Q: A lone tryptophan sits on one strand of the target, SPARC-related modular calcium-binding protein 1. The binder is an antibody Fv, numbered sequentially along each chain.

Target: MKKKARCAAQRALMLEKGDQMGLFVPSCKEDGSYDVVQCHDSTGYCWCVDDDGKPVRGSSKLNEQPNCTEIGKSRS

Starting design: VH: EVQLVESGGGLVQPGGSLRLSCATSGFSFSKSEMSWVRQPPGKALEWLGFIRSKSNGETTEYSASVKGRFSISRDNSQSILYLQMNTLRAEDSATYYCARLDGDKSSPDYWGQGTSVTVSS VL: DIVMTQSPSSLAVSAGEKVTMSCKSSQSIYLFAEGSNVLAWYQQKPGQSPKLLIYWDSKRESGVPDRFTGSGSGTDFTLTINGVQAEDLAVYYCKQHFGGITFGGGTKLELK

The two are predicted to dock like this:
């Protein structure tokens, strides 16, 4: 339950900052958790995040969405 | 083996038009983002624009220096990239390269040998 | 546009020496999601097309000798060649891909 609000809380915080063009505002699911794909429209990059909204290094793609379904299946 | 081969360069008058081609092989062209870069004689490289893969809608973006005059297109069935150049100016004289953009590297990783364009009155 | 400024414009060294060249961006090119700068280095030997050496400011492209090292701090980026070889005669370009794509003016490396 508590993890469901993390994205919504972060989104609300970033929206409170209001007037900055290019500000990154996280994309959240309906339940307030993070969408697995995050994008920054002003730069054209998208990346994968874990359940805590932490970026998965090496997942960033320019001008396209990464395939995030394989995140847990990467070799360790 | 990845290969990119540009063609269609030559001498053209100011205000004229020219279409460059880039024949590709050795990779899945339709799944690749492609880019055009030019280099005036003895000068630095200048990126011109790119075209997205088939699955990403084949949309294009251009540098300010060529937007509105140049257009990039692709023929995925023949694995050919095109650059249509209109309203050519003397400052467009350069070697023109096609390149494959690697999204994971955020960088062109394979380049052709280039084709020369000279705009002269 | 993000301006990339390279220095020096040229330099000459003896084979085996260490070479350092600079690239500066007019603004941050750091992508926080990747934890890295969107900065690449290219080598262009005389009469040849450019070859990718370094991407994400410090990652070496496959097949590039480990004598080539990229690094950066803030808006200052460095390409280092540790033990220059005769085949390293080229012009070296930095390039950003954070906001549009822009290349630096190049650093020409010559061997004595």
């Amino acid at each position: 339950m508590k993890k469901k609000a993390r994205c919504a809380a972060q989104r609300a915080l970033m929206l409170e900052k209001g007037d900055q063009m290019g500000l990154f505002v996280p994309s959240c699911k309906e339940d307030g958790s993070y969408d697995v794909v995050q994008c920054h429209d002003s730069t054209g990059y998208c990346w994968c995040v874990d359940d805590d909204g932490k970026p998965v290094r090496g997942s960033s793609k320019l001008n396209e969405q990464p395939n995030c379904t394989e995140i847990g299946k990467s070799r360790s | 083996e990845v290969q990119l081969v540009e063609s269609g360069g030559g001498l053209v008058q100011p205000g004229g038009s020219l279409r460059l081609s880039c024949a590709t092989s050795g990779f899945s062209f339709s799944k690749s983002e492609m880019s055009w870069v030019r280099q005036p004689p003895g000068k630095a490289l200048e990126w011109l624009g790119f075209i997205r893969s088939k699955s990403n809608g084949e949309t294009t973006e251009y540098s300010a220096s060529v937007k509105g005059r140049f257009s990039i297109s692709r023929d995925n069935s023949q694995s050919i990239l095109y650059l249509q150049m209109n309203t050519l100016r003397a400052e467009d004289s350069a070697t023109y390269y096609c390149a494959r953009l690697d999204g994971d590297k955020s960088s062109p990783d394979y380049w052709g040998q280039g084709t020369s364009v000279t705009v002269s009155s | 546009d993000i301006v990339m400024t390279q220095s020096p414009s040229s330099l000459a060294v003896s084979a085996g020496e260490k070479v350092t060249m600079s690239c500066k961006s007019s603004q941050s090119i750091y992508l926080f999601a990747e934890g890295s700068n969107v900065l690449a280095w290219y080598q262009q030997k005389p009469g040849q097309s450019p070859k990718l050496l370094i991407y994400w400011d410090s990652k070496r492209e496959s097949g590039v000798p480990d004598r080539f090292t990229g690094s950066g701090s803030g808006t200052d980026f460095t390409l280092t060649i540790n033990g220059v070889q005769a085949e390293d005669l080229a012009v070296y370009y930095c390039k950003q891909h954070f906001g549009g794509i822009t290349f630096g003016g190049g650093t020409k490396l010559e061997l004595k």

What kind of evidence is there?

A: Every structure and outcome here is a computer model's prediction, with no laboratory measurement behind it. Each trial is compared with the reference, the best design so far. Initially that is the starting design, which the model cannot place reliably on the target.

Q: What does light G35→K do, in CDR-L1?

A: The glycine has no dependable contacts, and predicted binding is essentially unchanged. The placement stays uncertain, so the reference stands.

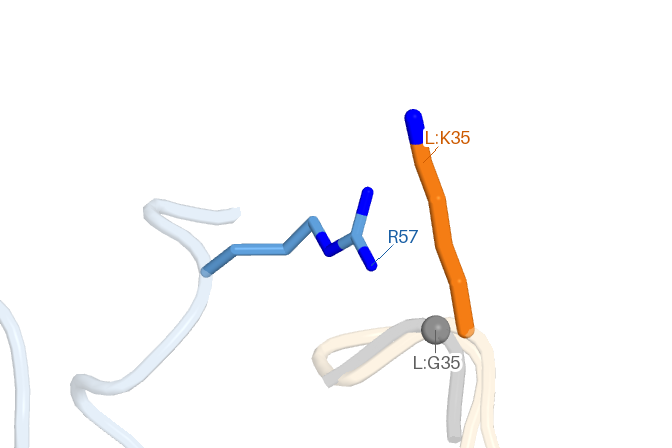
Light G35→K beside target R57, with the old side chain in gray, the new in orange and the target in blue. Here and below, any dashes link polar atoms that lie close in one sampled model; only those that persist from model to model count as bonds in the text.

Q: What about heavy R52→Y in CDR-H2 with heavy D104→E in CDR-H3?

A: Neither original residue has a known partner. The pair is predicted to bind worse and is dropped. With the placement still unresolved, no contact explains why.

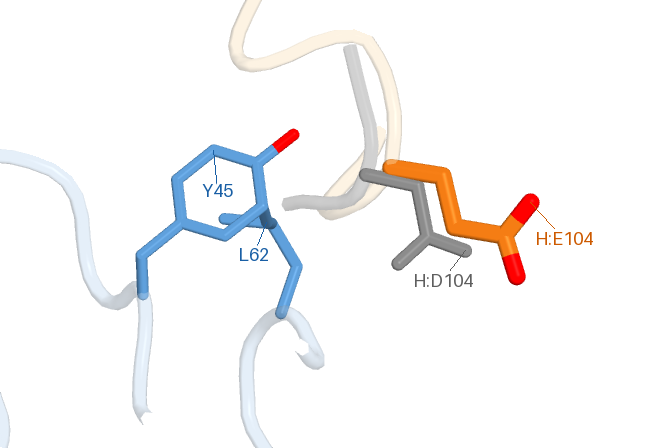
Heavy D104→E near target Y45 and L62, with the old binder laid onto the new pose.

Q: And heavy G103→S in CDR-H3 with light F98→L in CDR-L3?

A: Again there are no reliable contacts beforehand. This design is a better predicted binder and becomes the reference, now with a defined position. Heavy S103 forms a backbone-to-backbone hydrogen bond with target L62, and both touches and hydrogen-bonds to target E64. Light L98 rests against target T43. Either mutation could be responsible.

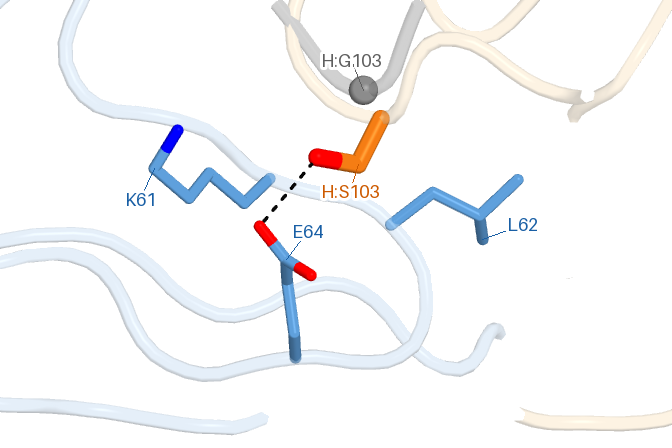
Heavy G103→S with target K61, L62 and E64.

Q: How does heavy S106→L fare with light L98→V?

A: Heavy S106, in CDR-H3, lies against target Y45 and hydrogen-bonds to it, while light L98 meets target T43. The variant is predicted to bind far worse, and its placement becomes unreliable. Leucine may crowd Y45, or the shorter valine may fall short of T43.

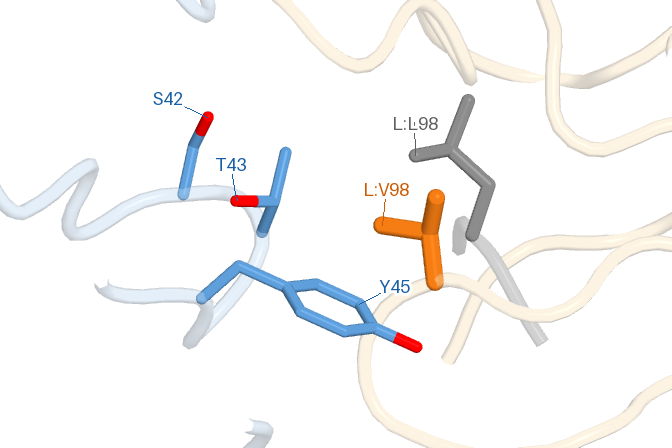
Light L98→V with target S42, T43 and Y45.

Q: Suppose heavy S106→Q comes with light F32→L?

A: The serine has its bond to target Y45, and F32, in CDR-L1, only grazes target R57. The result is a much poorer predicted binder with no settled position. A second larger residue at heavy 106 suggests limited room, though the light mutation may contribute.

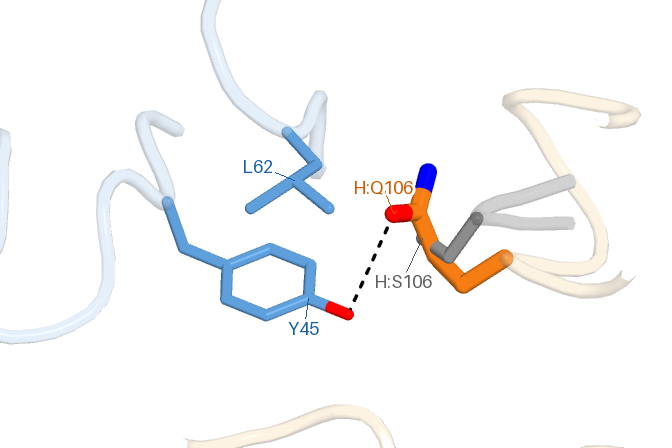
Heavy S106→Q with target Y45 and L62.

Q: What happens with heavy L101→F and heavy D104→S, both in CDR-H3?

A: L101 leans on target L62, and D104 forms a salt bridge with target K61. Predicted binding is far worse, and the model no longer settles on an arrangement. The bulky ring or the lost charge could be the cause.

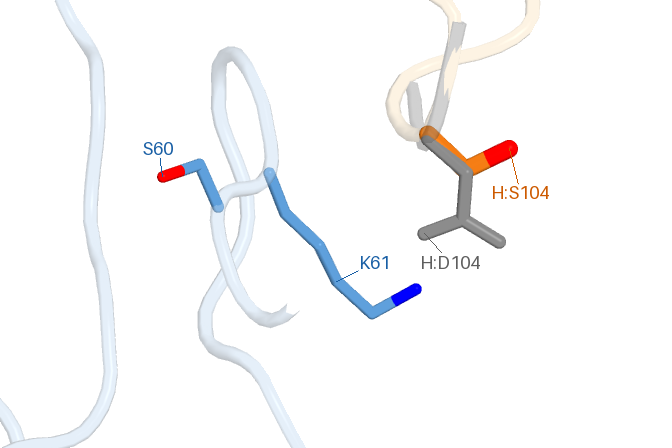
Heavy D104→S near target S60 and K61, with the variant laid onto the earlier design's pose.

Q: What of heavy N56→Y, in CDR-H2?

A: The asparagine hydrogen-bonds to the backbone of target N63. Tyrosine is predicted to bind better and joins the reference. It lies along target E64 and bonds to the backbone of target Q65, so it probably helps by adding contact surface while still offering a polar link.

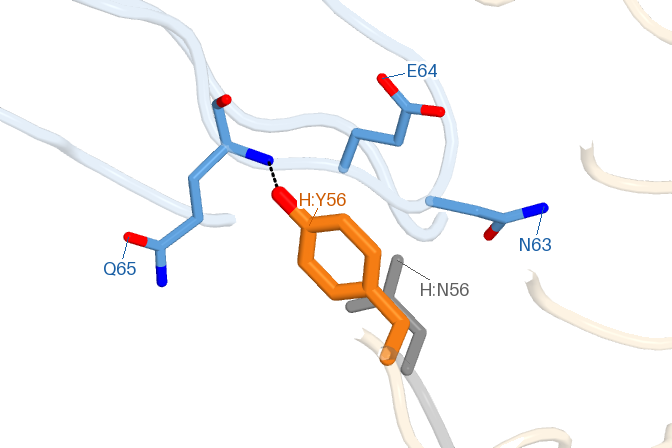
Heavy N56→Y with target N63, E64 and Q65.

Q: How about heavy D104→S with light L31→H?

A: D104 pairs with target K61, and L31, in CDR-L1, touches target Y45. Together they make a better predicted binder, and both are kept. Heavy S104 only brushes target S60 and K61. Light H31, however, contacts target Y45 and W47 and hydrogen-bonds to S60, while light E34 gains a bond to the backbone of target S59. Histidine's polar ring plausibly suits this mix of aromatic and hydroxyl groups. The salt bridge appears dispensable, casting suspicion on heavy L101→F in the previous trial.

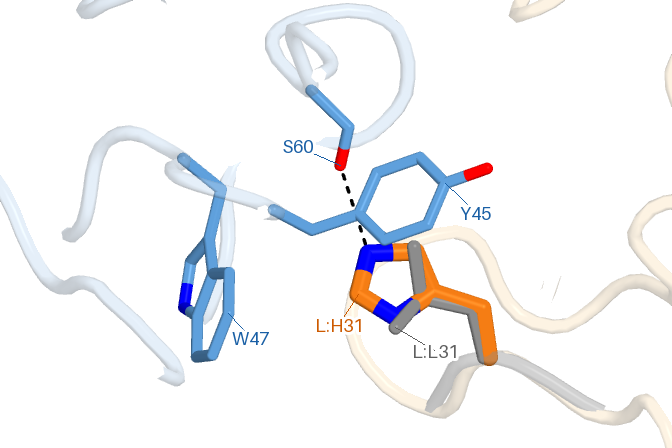
Light L31→H with target Y45, W47 and S60.

Q: And light F32→I alone?

A: In this reference, F32 nestles against target F24, W47 and P55. Isoleucine is predicted to bind worse. It makes no lasting contact, and light H31 loses its bond to target S60. The flat ring probably both covers this hydrophobic patch and steadies the loop.

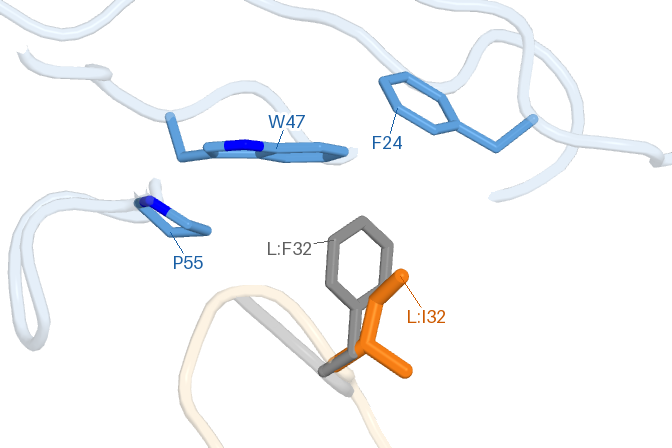
Light F32→I with target F24, W47 and P55.

Q: What comes of heavy S32→Y in CDR-H1 with light A33→P in CDR-L1?

A: The serine has no persistent contact, and the alanine touches target W47 and P55. The pair is predicted to bind better and is carried forward. Proline keeps the same partners, tyrosine finds none, and heavy E33 stops resting against target N63. The contacts do not explain the gain, although proline may stiffen the loop.

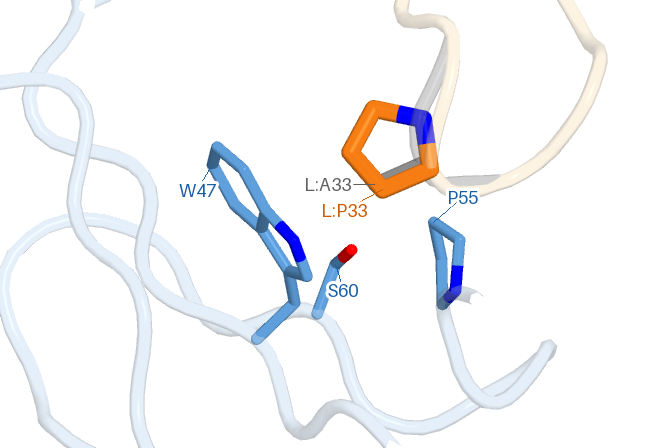
Light A33→P with target W47, P55 and S60.

Q: What about heavy S106→D with light F32→L?

A: S106 still bonds to target Y45, and F32 covers target F24, W47 and P55. This is a far poorer predicted binder, without a trustworthy placement. Removing the ring probably hurts again, and a charge beside Y45 may add to the cost.

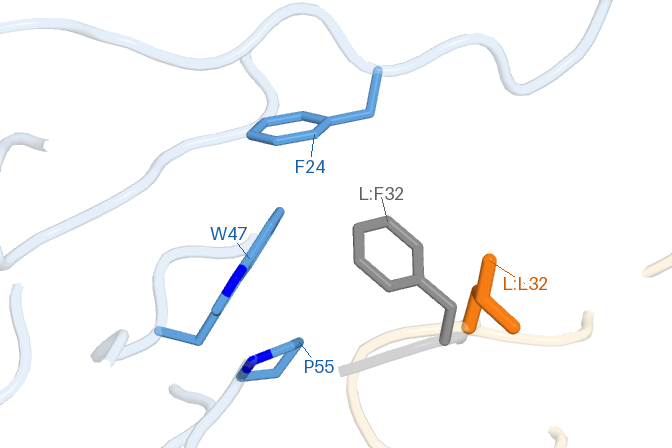
Light F32→L with target F24, W47 and P55.

Q: And heavy S106→A with light G35→E?

A: The serine touches and bonds to target Y45, while the glycine scarcely reaches target R57. Predicted binding is better, giving a new reference. Heavy A106 fits against target Y45 and L62, and light E35 forms a salt bridge with R57. Either may drive the gain. Small size seems to matter more than a hydroxyl at heavy 106, and glutamate complements R57 as the earlier lysine cannot.

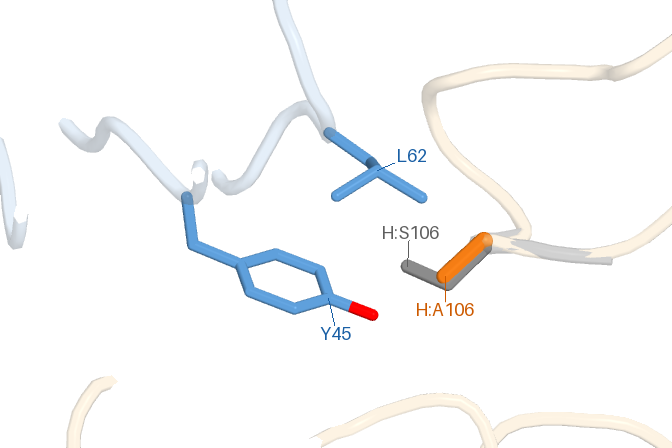
Heavy S106→A with target Y45 and L62.

Q: What does heavy S103→F do?

A: S103 pairs its backbone with target L62 and hydrogen-bonds to target E64. With phenylalanine, the design is predicted to bind much worse. The backbone bond survives, the ring touches target K61 and E64, and heavy Y56 gains contacts with target N63 and E64. But residue 103 no longer bonds to E64, and a large nonpolar ring probably suits these charged neighbors poorly.

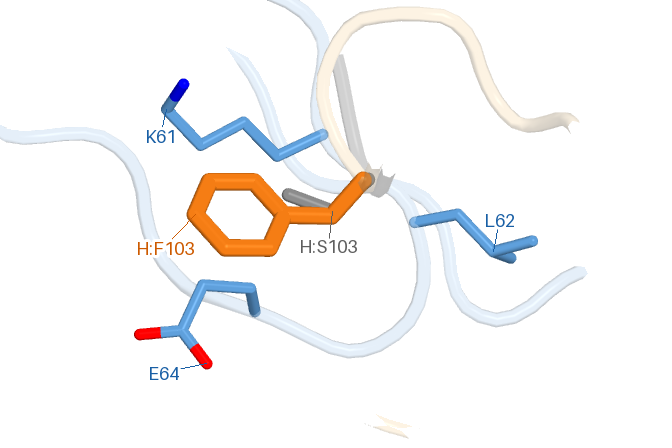
Heavy S103→F with target K61, L62 and E64.

Q: How does heavy S103→H go with light V38→Q?

A: S103 has those bonds to target L62 and E64, and light V38 touches target Y45. A far poorer predicted binder results. Yet histidine keeps the bonds and adds another to the L62 backbone, and glutamine bonds to Y45. Heavy S104 does lose a hydrogen bond it makes to target K61 in the reference. The contacts explain little, though bulk at heavy 103 may disturb the loop.

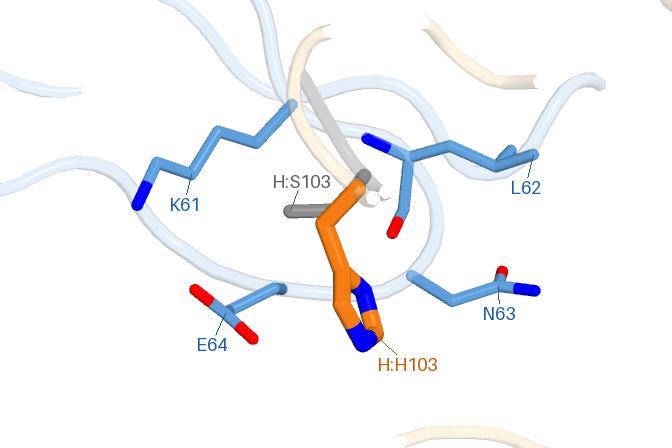
Heavy S103→H with target K61, L62, N63 and E64.

Q: What about heavy F50→K, in CDR-H2?

A: The ring sits against target N63. Lysine is predicted to bind about equally well, so the reference stays. It hardly reaches N63, and heavy Y56 shifts from target Q65 toward N63 and E64. Heavy A106 loses touch with target L62, as does light L98 with target Y45. These contacts seem to tolerate some rearrangement.

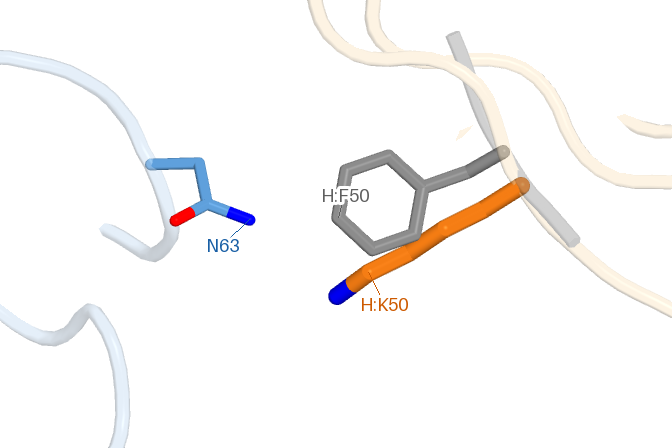
Heavy F50→K with target N63.

Q: And heavy E33→V in CDR-H1 with heavy S103→G?

A: E33 hydrogen-bonds to target N63, and S103 to target L62 and E64. The variant is predicted to bind far worse. Valine merely touches N63, and glycine retains only the backbone bond to L62. Heavy R52 gains a bond to N63 and heavy Y56 leans on target Q65, while light L98 leaves target Y45. Losing either polar side chain could explain the decline.

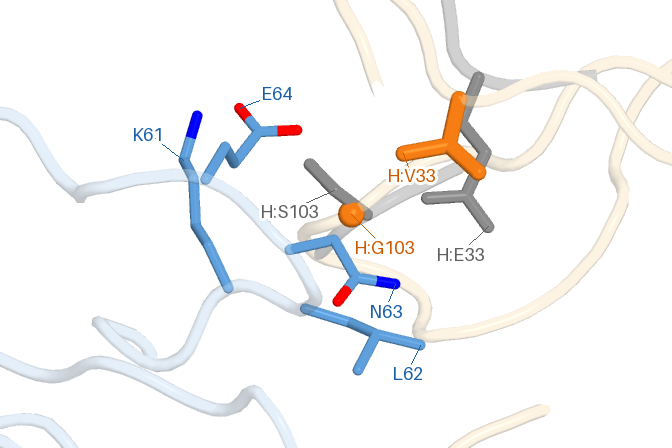
Heavy S103→G and E33→V with target K61, L62, N63 and E64.

Q: What follows from heavy S104→P with light H31→S?

A: S104 bonds to target K61, and H31 engages target Y45, W47 and S60. The design is a much poorer predicted binder and sits differently on the target. Proline has no stable contact, and the new serine just skims target P55. Losing the histidine ring or constraining CDR-H3 might be responsible.

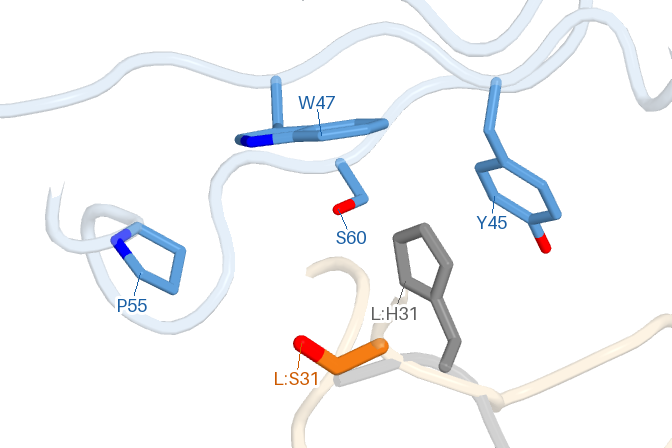
Light H31→S with target Y45, W47, P55 and S60.

Q: Which design is best overall?

A: The reference formed by heavy S106→A and light G35→E. It also carries heavy S32→Y, N56→Y, G103→S and D104→S, and light L31→H, A33→P and F98→L. It is predicted to bind far better than the start, with a confidently modelled interface.

Final design: VH: EVQLVESGGGLVQPGGSLRLSCATSGFSFSKYEMSWVRQPPGKALEWLGFIRSKSYGETTEYSASVKGRFSISRDNSQSILYLQMNTLRAEDSATYYCARLDSSKASPDYWGQGTSVTVSS VL: DIVMTQSPSSLAVSAGEKVTMSCKSSQSIYHFPEESNVLAWYQQKPGQSPKLLIYWDSKRESGVPDRFTGSGSGTDFTLTINGVQAEDLAVYYCKQHLGGITFGGGTKLELK

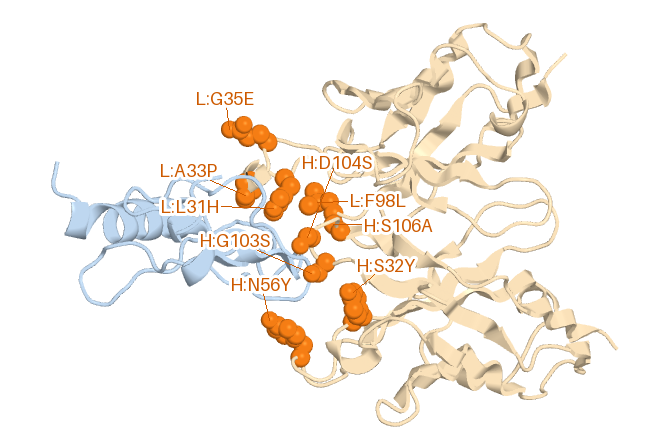
The final complex, with the target pale blue, the binder pale orange and side chains that differ from the start as orange spheres.

Q: What does this target want from a binder?

A: The predictions favor rings against the target's F24, Y45, W47 and P55, supplied by light H31, F32 and P33. Acidic light E34 and E35 suit the adjoining loop, bonding to target G58 through S60 and pairing with R57. Light V38, W56, H97 and L98 further surround target Y45.

On the heavy chain, they favor small residues in CDR-H3: S103 for target L62 and E64, S104 for K61, and A106 between Y45 and L62, with L101 also against L62. Heavy Y56 reaches target E64 and Q65, and heavy E33 offers N63 a hydrogen bond.

The clearest things to avoid are an aliphatic replacement for light F32 and a bulky ring at heavy 103. Larger residues at heavy 101 and 106 also look unfavorable, though that evidence comes only from paired mutations.